An arginine stood out on a strand of the target, an OmpR/PhoB-type domain-containing protein from Pseudomonadota, offering a binder both a charged side chain and a backbone to pair with. A methionine-bearing helix lay alongside. All structures and binding outcomes here were computed, and none was measured.

Target sequence: MKLLIGENHSCFDMYTLQGLMAAGMCIVRASSGVGLMQKLQRDRFDVVVLESGDLGGMTSRDVFLGVRSAGMQVPVLFLYNAAQRPPLPAPVPGTDQLCCPISLSVLLSHLQALEEGLPTLAADLHFRLADLDVDLDRHCASRAGCPLSLTEQEFRLLALLIRHQGRPVSLAAIGLALQDTSPDSAPERLELAIRQLREKVDEAHKVHLIHSTPDRGYVLEVS

Starting design, a 63-residue minibinder: SHGLPEELIRKAEREYHRHFGPEKDFEALFRRFKSVEKYPEGYAFVFYDEDGDLVYIWVPIHQ

Here is the predicted structure of the unmutated complex.
């Protein structure tokens, strides 16, 4: 992957750059929005990364609008910090926005998704498995586009399972994760909660996503 | 040469051509050499390009 980075001294230290390069990336850094646009006209890049702040008299949003106005469709990743507003107020195709600080693994995942043209969601807060969507930020879930009416306990159980999707979660681990919402963490109440969740998620659908395991655990997966 | 091993410089040239194309002039880029940093997994070369912007070339230790 060949990256073009418009930077202003905020998110990219040498450790982050080394991590990207060791993952097989080539990096070019431009210090101005004009310089960045000139490089895009001369060479091909897989993703453009724009750090927030001043890019030689241009904001990252100004640079993005300039790139699109010139007819260039290269994917763009915006990086901003908690003291700043996200550069774009609403999702735009071919873009993503990440709040710094971010881990190298999260950064790599989002860069790969952008290069492949996949939809990008806020990391760690939005989950998708088949036609199940779980939004931990907005505290909601849907199956096949239909909102699920989940209790607080049912939502937290679903959140636990989808964070571990493809990997079994034991009944004991479920009990520990839910103990603050139920003073009775007895196995019978936990299994009742799981059954109620399965009824809401799976019962009306041919494809079931919540499966029991031989060792009294549960897994969320497409089988 | 900037005191660098000739083999390391040739590896940097190969990496540069792999990403930018074989037609790109590495000798011109190398005249604008800024630095090299050694890491456990490789070397990070930094150059200035014709516009004064930074180009980072990674040379892995394990080929």
């Amino acid at each position: 992957m060949k990256l073009l980075i418009g930077e202003n001294h905020s998110c990219f230290d040498m450790y982050t750059l080394q991590g990207l390069m060791a993952a097989g990336m080539c990096i070019v850094r431009a210090s101005s929005g004009v310089g960045l646009m000139q490089k895009l006209q001369r060479d091909r890049f897989d993703v453009v990364v724009l750090e927030s702040g001043d890019l030689g008299g241009m904001t990252s949003r100004d640079v993005f609008l300039g790139v699109r106005s010139a007819g260039m469709q290269v994917p763009v990743l915006f990086l901003y910090n908690a003291a700043q507003r996200p550069p774009l107020p609403a999702p735009v195709p071919g873009t993503d926005q990440l709040c710094c600080p971010i881990s190298l693994s999260v950064l790599l995942s989002h860069l790969q998704a952008l290069e492949e043209g996949l939809p990008t969601l806020a990391a760690d807060l939005h989950f998708r498995l088949a036609d199940l969507d779980v939004d931990l930020d907005r505290h909601c879930a849907s199956r096949a586009g239909c909102p699920l009416s989940l209790t607080e306990q049912e939502f937290r159980l679903l959140a636990l399972l989808i964070r571990h999707q493809g990997r079994p979660v034991s009944l004991a681990a479920i009990g520990l994760a839910l103990q603050d919402t139920s003073p009775d963490s007895a196995p019978e109440r936990l299994e009742l909660a799981i059954r109620q969740l399965r009824e809401k998620v799976d019962e009306a659908h041919k494809v079931h996503l919540i499966h029991s395991t031989p060792d009294r655990g549960y897994v969320l997966e497409v089988s | 040469s900037h005191g660098l091993p000739e083999e390391l410089i040739r590896k940097a040239e190969r990496e540069y051509h792999r990403h930018f194309g074989p037609e790109k002039d590495f000798e011109a880029l190398f005249r604008r050499f800024k630095s090299v940093e050694k890491y456990p997994e490789g070397y990070a070369f930094v150059f200035y390009d014709e516009d004064g912007d930074l180009v980072y070339i990674w040379v892995p230790i394990h080929q």

The binder's third strand paired with the target's, L54 to R29 and Y56 to I27. Binder Y56, W58, A44 and Y39 faced the target helix carrying L17, Q18, M21 and A22. Binder H19 and F20 rested against target C26, while D49, D51 and D53 formed salt bridges with target K39. Changes are always named by binder position.

Trial 1 combined F20L, E41H, A44L and Y56R, for a large predicted loss. F20 had covered target K2, C26 and V28, A44 had touched M21, and E41 had grazed Q18. Y56 had lain across L17, M21, I27 and R29. The variant could not be placed reliably. An arginine beside target R29 may have been repelled, but no change was isolated.

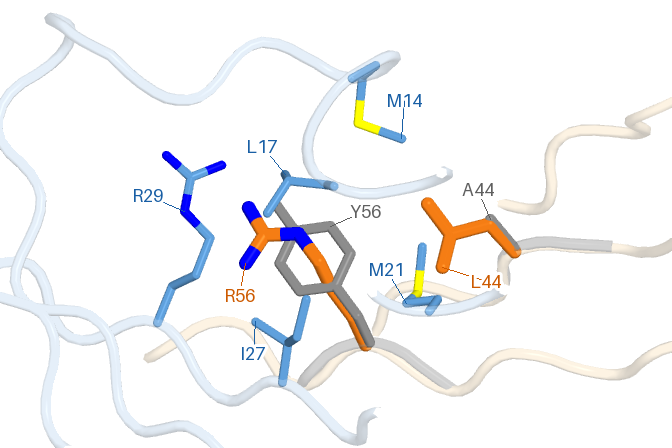
Y56R and A44L, overlaid on the earlier pose near target L17, M21, I27 and R29, with old side chains gray, new ones orange and target residues blue. Dashes in these pictures mark polar contacts in a single prediction; the text counts only contacts that most of the models share.

Trial 2, with Y39V, E41P, D53N and Y56F, brought a predicted loss. Its binding position was uncertain. Phenylalanine kept the ring at 56 but lacked the hydroxyl that probably hydrogen-bonded to target R29. Asparagine removed a charge facing K39, and valine shortened the side chain that had met Q18. Any of these could have contributed.

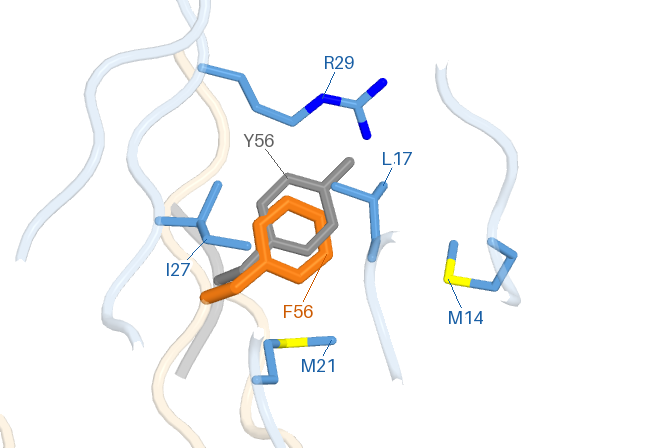
Y56F beside target L17, M21, I27 and R29.

In trial 3, H19S, F20L, A44L and L54K produced a large predicted loss. No dependable arrangement emerged. Both rings against target C26 were gone, leucine may have crowded M21, and lysine put a positive charge opposite R29.

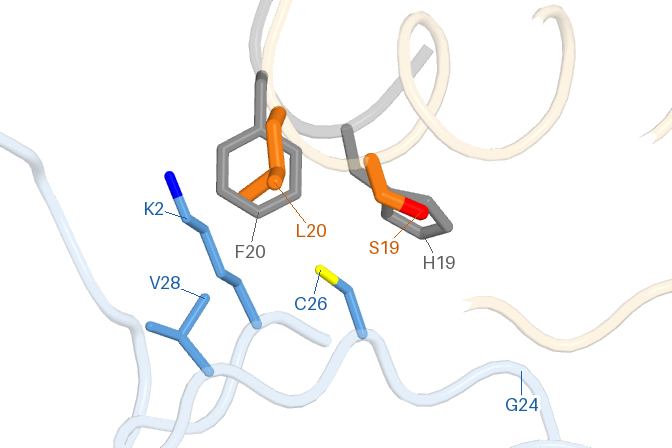
F20L and H19S near target K2, C26 and V28.

Trial 4 tried F20L, D53L and Y56P, and the predicted loss was again large. The model could not settle where this binder sat. Proline lacks the backbone NH used in strand pairing, so it plausibly disrupted the link to target I27. Leucine at 53 also could not keep the salt bridge to K39.

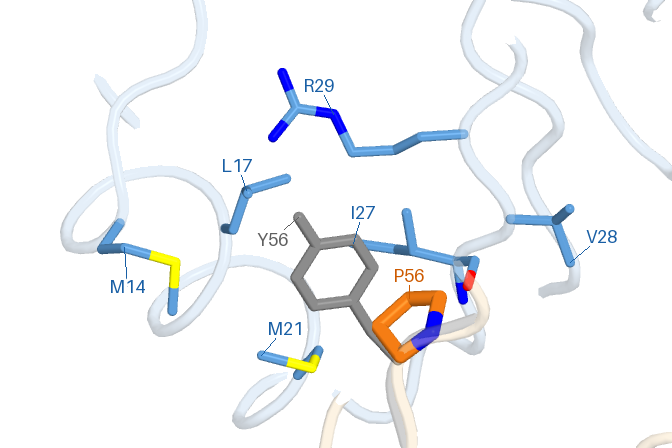
Y56P, overlaid on the earlier pose near target M21, I27 and R29.

Trial 5 made the single change H19W and gave a predicted gain. Histidine, on the binder's first helix, had touched only target C26. Tryptophan kept that contact, reached M1 and K2, and added a hydrogen bond to K2 involving backbone. Its broader ring apparently covered surface that histidine left open. This became the running best.

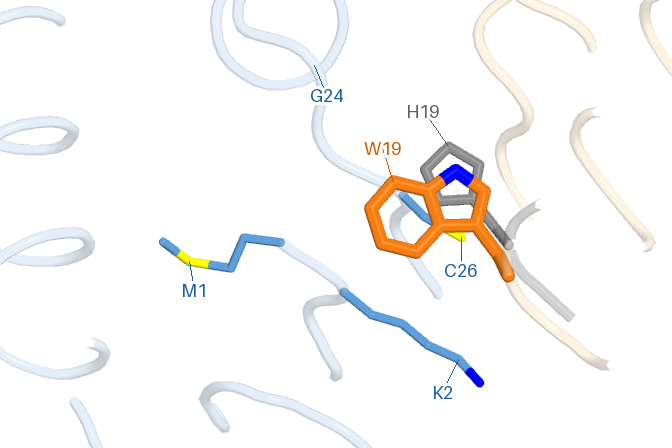
H19W beside target M1, K2, G24 and C26.

Trial 6 introduced W19R, D53A and L54F, with a large predicted loss. The complex was too uncertain to read new contacts from. Arginine replaced the ring against target M1, K2 and C26 with a charge that K2 might repel. Alanine gave up the salt bridge to K39, and phenylalanine added bulk beside R29.

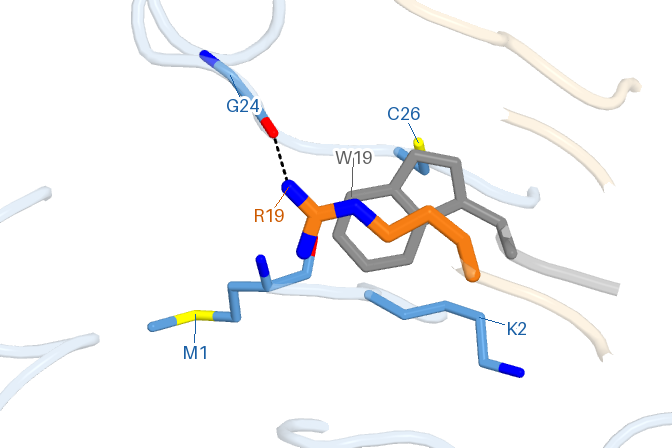
W19R near target M1, K2 and C26.

W58I alone, in trial 7, led to a predicted loss. Tryptophan, on the third strand, had covered target M21 and A22 and hydrogen-bonded to the M21 backbone. Isoleucine retained only the M21 contact, and a new contact between binder E41 and target A22 did not compensate. A smaller hydrophobic side chain seemed insufficient here.

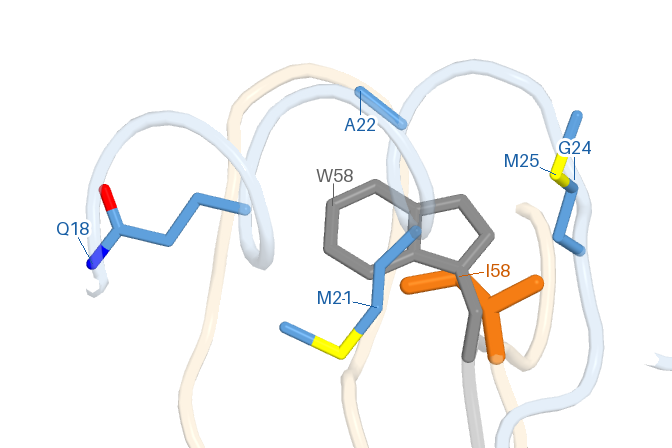
W58I near target Q18, M21 and A22.

Trial 8 brought together H2F, W19H, L29P and G42A, at a large predicted loss. No trustworthy placement was found. Returning to histidine presumably surrendered the reach to target M1 and K2, but the starting design had managed with it. The other positions had no steady hold on the target, so damage to the fold, perhaps from proline in the binder's second helix, was a reasonable suspicion.

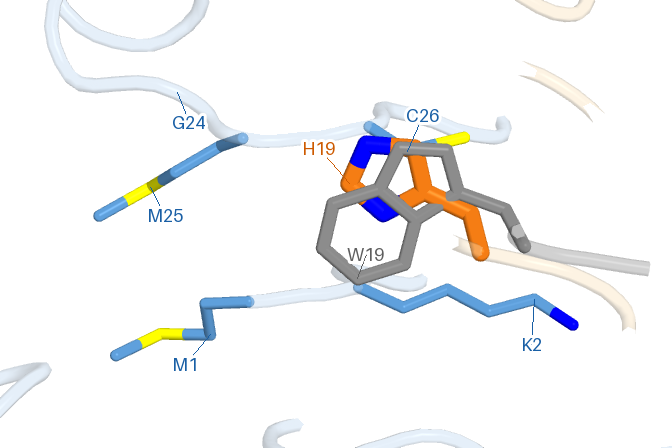
W19H near target M1, K2 and C26.

For D49N, D53S and Y56M in trial 9, the result was a large predicted loss. The binding geometry was unresolved. The first two changes removed charges paired with target K39, while methionine offered neither tyrosine's flat ring nor its hydroxyl. Their separate effects remained unknown.

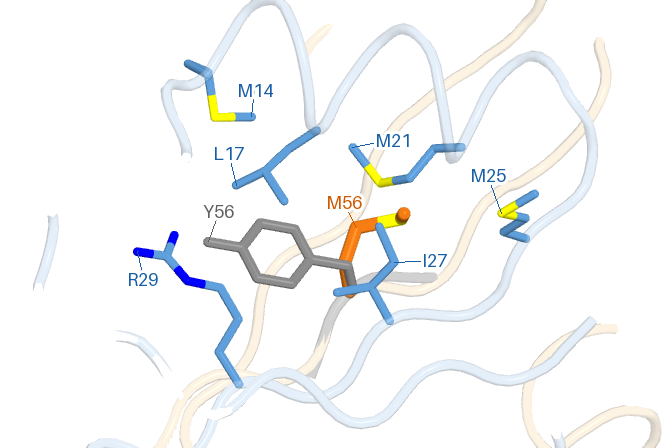
Y56M, overlaid on the earlier pose near target L17, M21, I27 and R29.

Trial 10 joined E23D, L29F and L54D for a predicted gain. Aspartate at 54 kept leucine's backbone pairing and contact with target R29 and added a salt bridge to it. Binder D53 also shifted its contact from target A30 to R29. Binder positions 23 and 29 stayed clear of the target, making the new charge pair the likeliest explanation, though it was not tested alone. All three changes entered the running best.

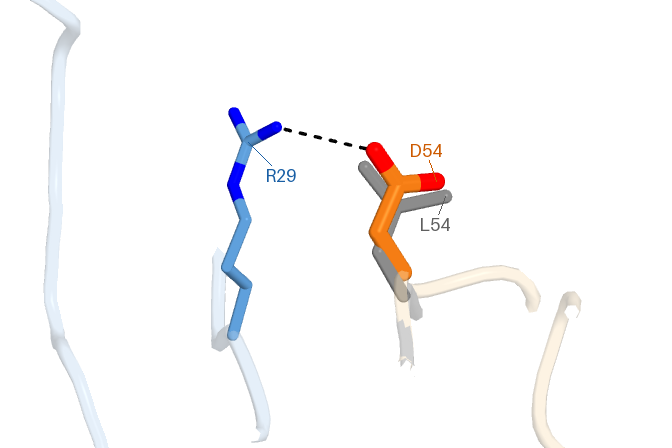
L54D beside target R29.

Trial 11 tested W19V, Y39T and W58Y and returned a large predicted loss. Valine still touched target K2 and C26 but lost M1 and the hydrogen bond. Threonine no longer reached Q18, and tyrosine at 58 kept M21 and A22 but also let go of Q18. Shrinking these aromatics together appeared to thin the interface.

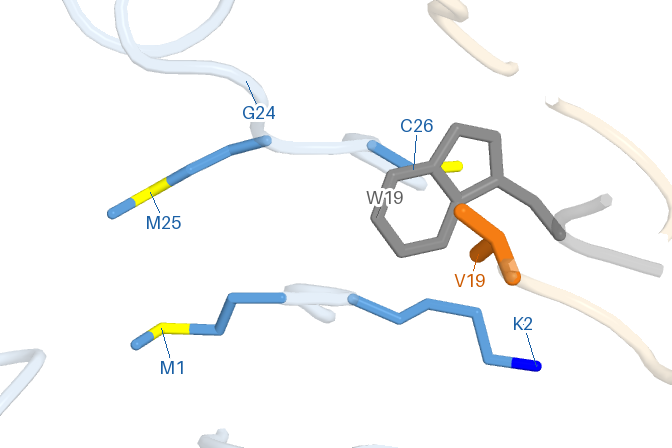
W19V near target M1, K2 and C26.

D54E, in trial 12, left predicted binding essentially unchanged. Glutamate preserved the backbone pairing and salt bridge with target R29, though it lay less closely against that residue. Charge seemed to matter more than length. The running best kept aspartate.

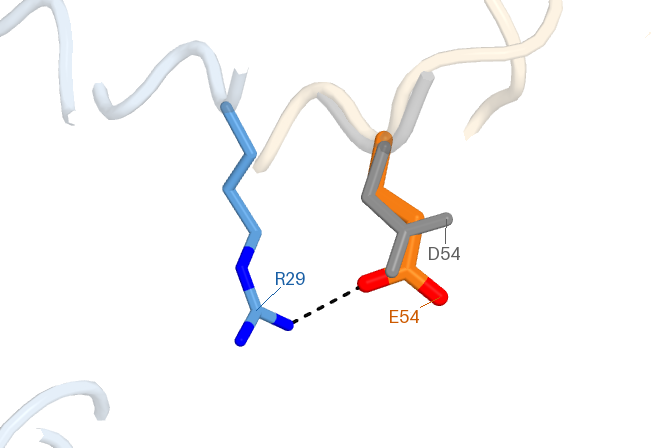
D54E beside target R29.

Trial 13 combined A12L, E13R, P40N and D54E, yielding a predicted gain. Glutamate held target R29 as in the previous trial, where it had made no difference alone. Positions 12 and 13 in the first helix and 40 in a loop had no steady target contacts before or after, so the contacts did not explain the gain. All four changes were carried into the running best.

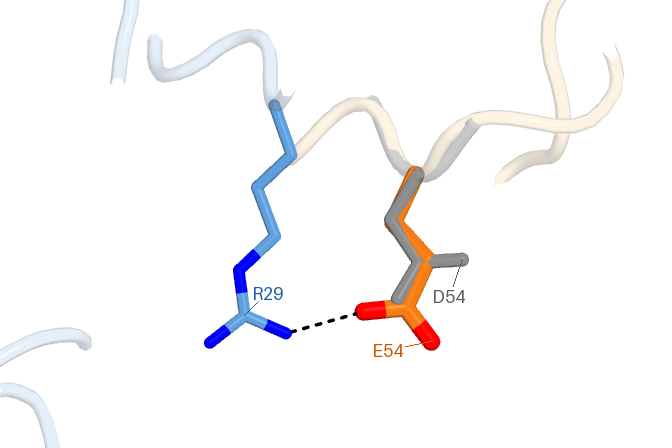
D54E and the nearby target residue R29.

With H62S in trial 14, the prediction showed neither gain nor loss. Neither side chain at this loop position near the binder's end engaged the target, and the change was not kept.

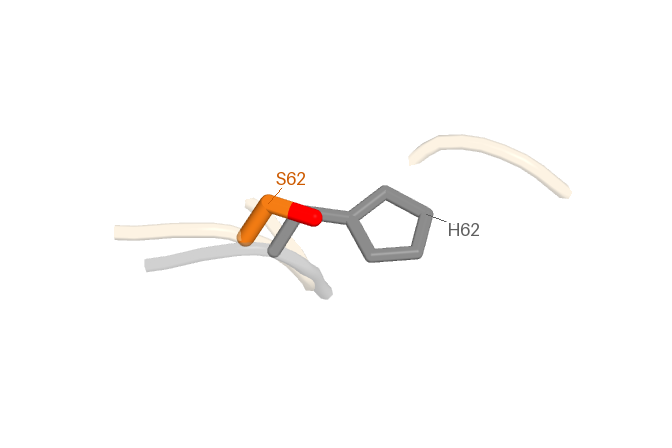
H62S, with no target residue close enough to be drawn.

Trial 15 applied K11R, F45L and D53E, and predicted binding held level. Glutamate at 53 lost the contact with target R29 and the salt bridge to K39, though it still touched K39. In return it met A30 and added a hydrogen bond to the S31 backbone, perhaps an even trade. Positions 11 and 45 remained off the interface, and the running best stood.

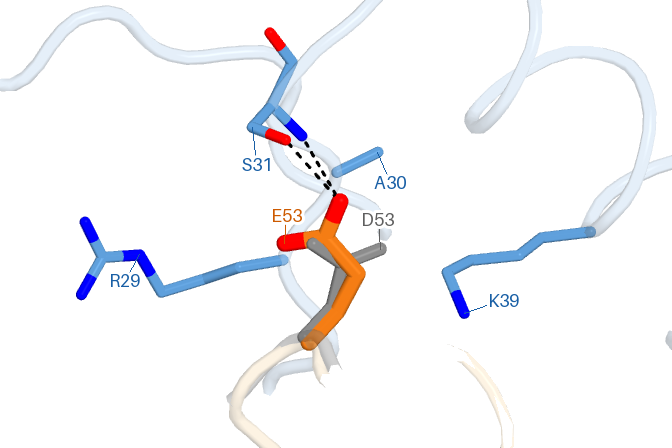
D53E among target R29, A30, S31 and K39.

K11R by itself, in trial 16, was also neutral in the prediction. It exchanged one positive side chain for another at a helix position without steady target contact, and was not retained.

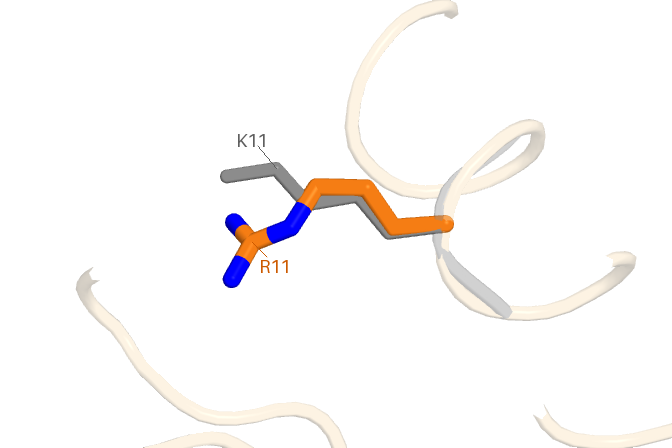
K11R, with no target residue near enough to be shown.

The overall best was the design from trial 13, carrying A12L, E13R, H19W, E23D, L29F, P40N and L54E. It showed a large predicted gain over the start, with a confidently modelled interface.

Final design: SHGLPEELIRKLRREYHRWFGPDKDFEAFFRRFKSVEKYNEGYAFVFYDEDGDEVYIWVPIHQ

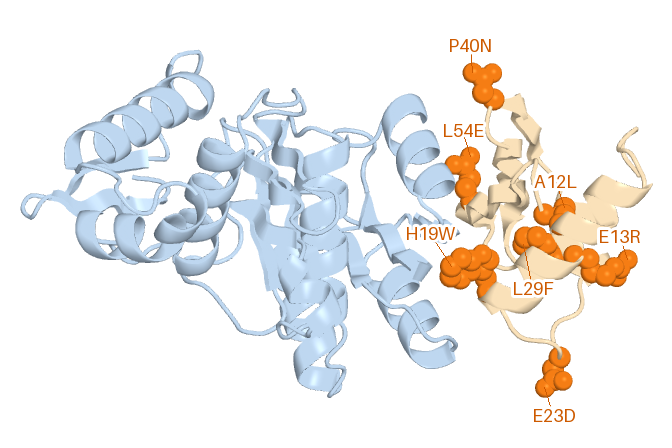
The whole final complex, with the target pale blue, the binder pale orange and side chains that differ from the start as orange spheres.

Overall, the predictions favored a binder strand paired with target I27 and R29 and flanked by large aromatics. Single changes supported tryptophan at binder 19, over target M1, K2 and C26, and at 58, over M21 and A22. They also favored an acid at 54 facing target R29, with aspartate and glutamate about equal. Binder D49, D51 and D53 complemented target K39, with D51 also reaching R42, and glutamate appeared tolerable at 53.

Binder Y56, F20, Y39 and the small A44 were worth preserving, although their replacements lost only in combination with other changes. With the same caution, the predictions argued against positive charges facing target R29 or K2, removing the acids around K39, and placing proline in the pairing strand or a helix. The most direct warning was against shrinking either tryptophan.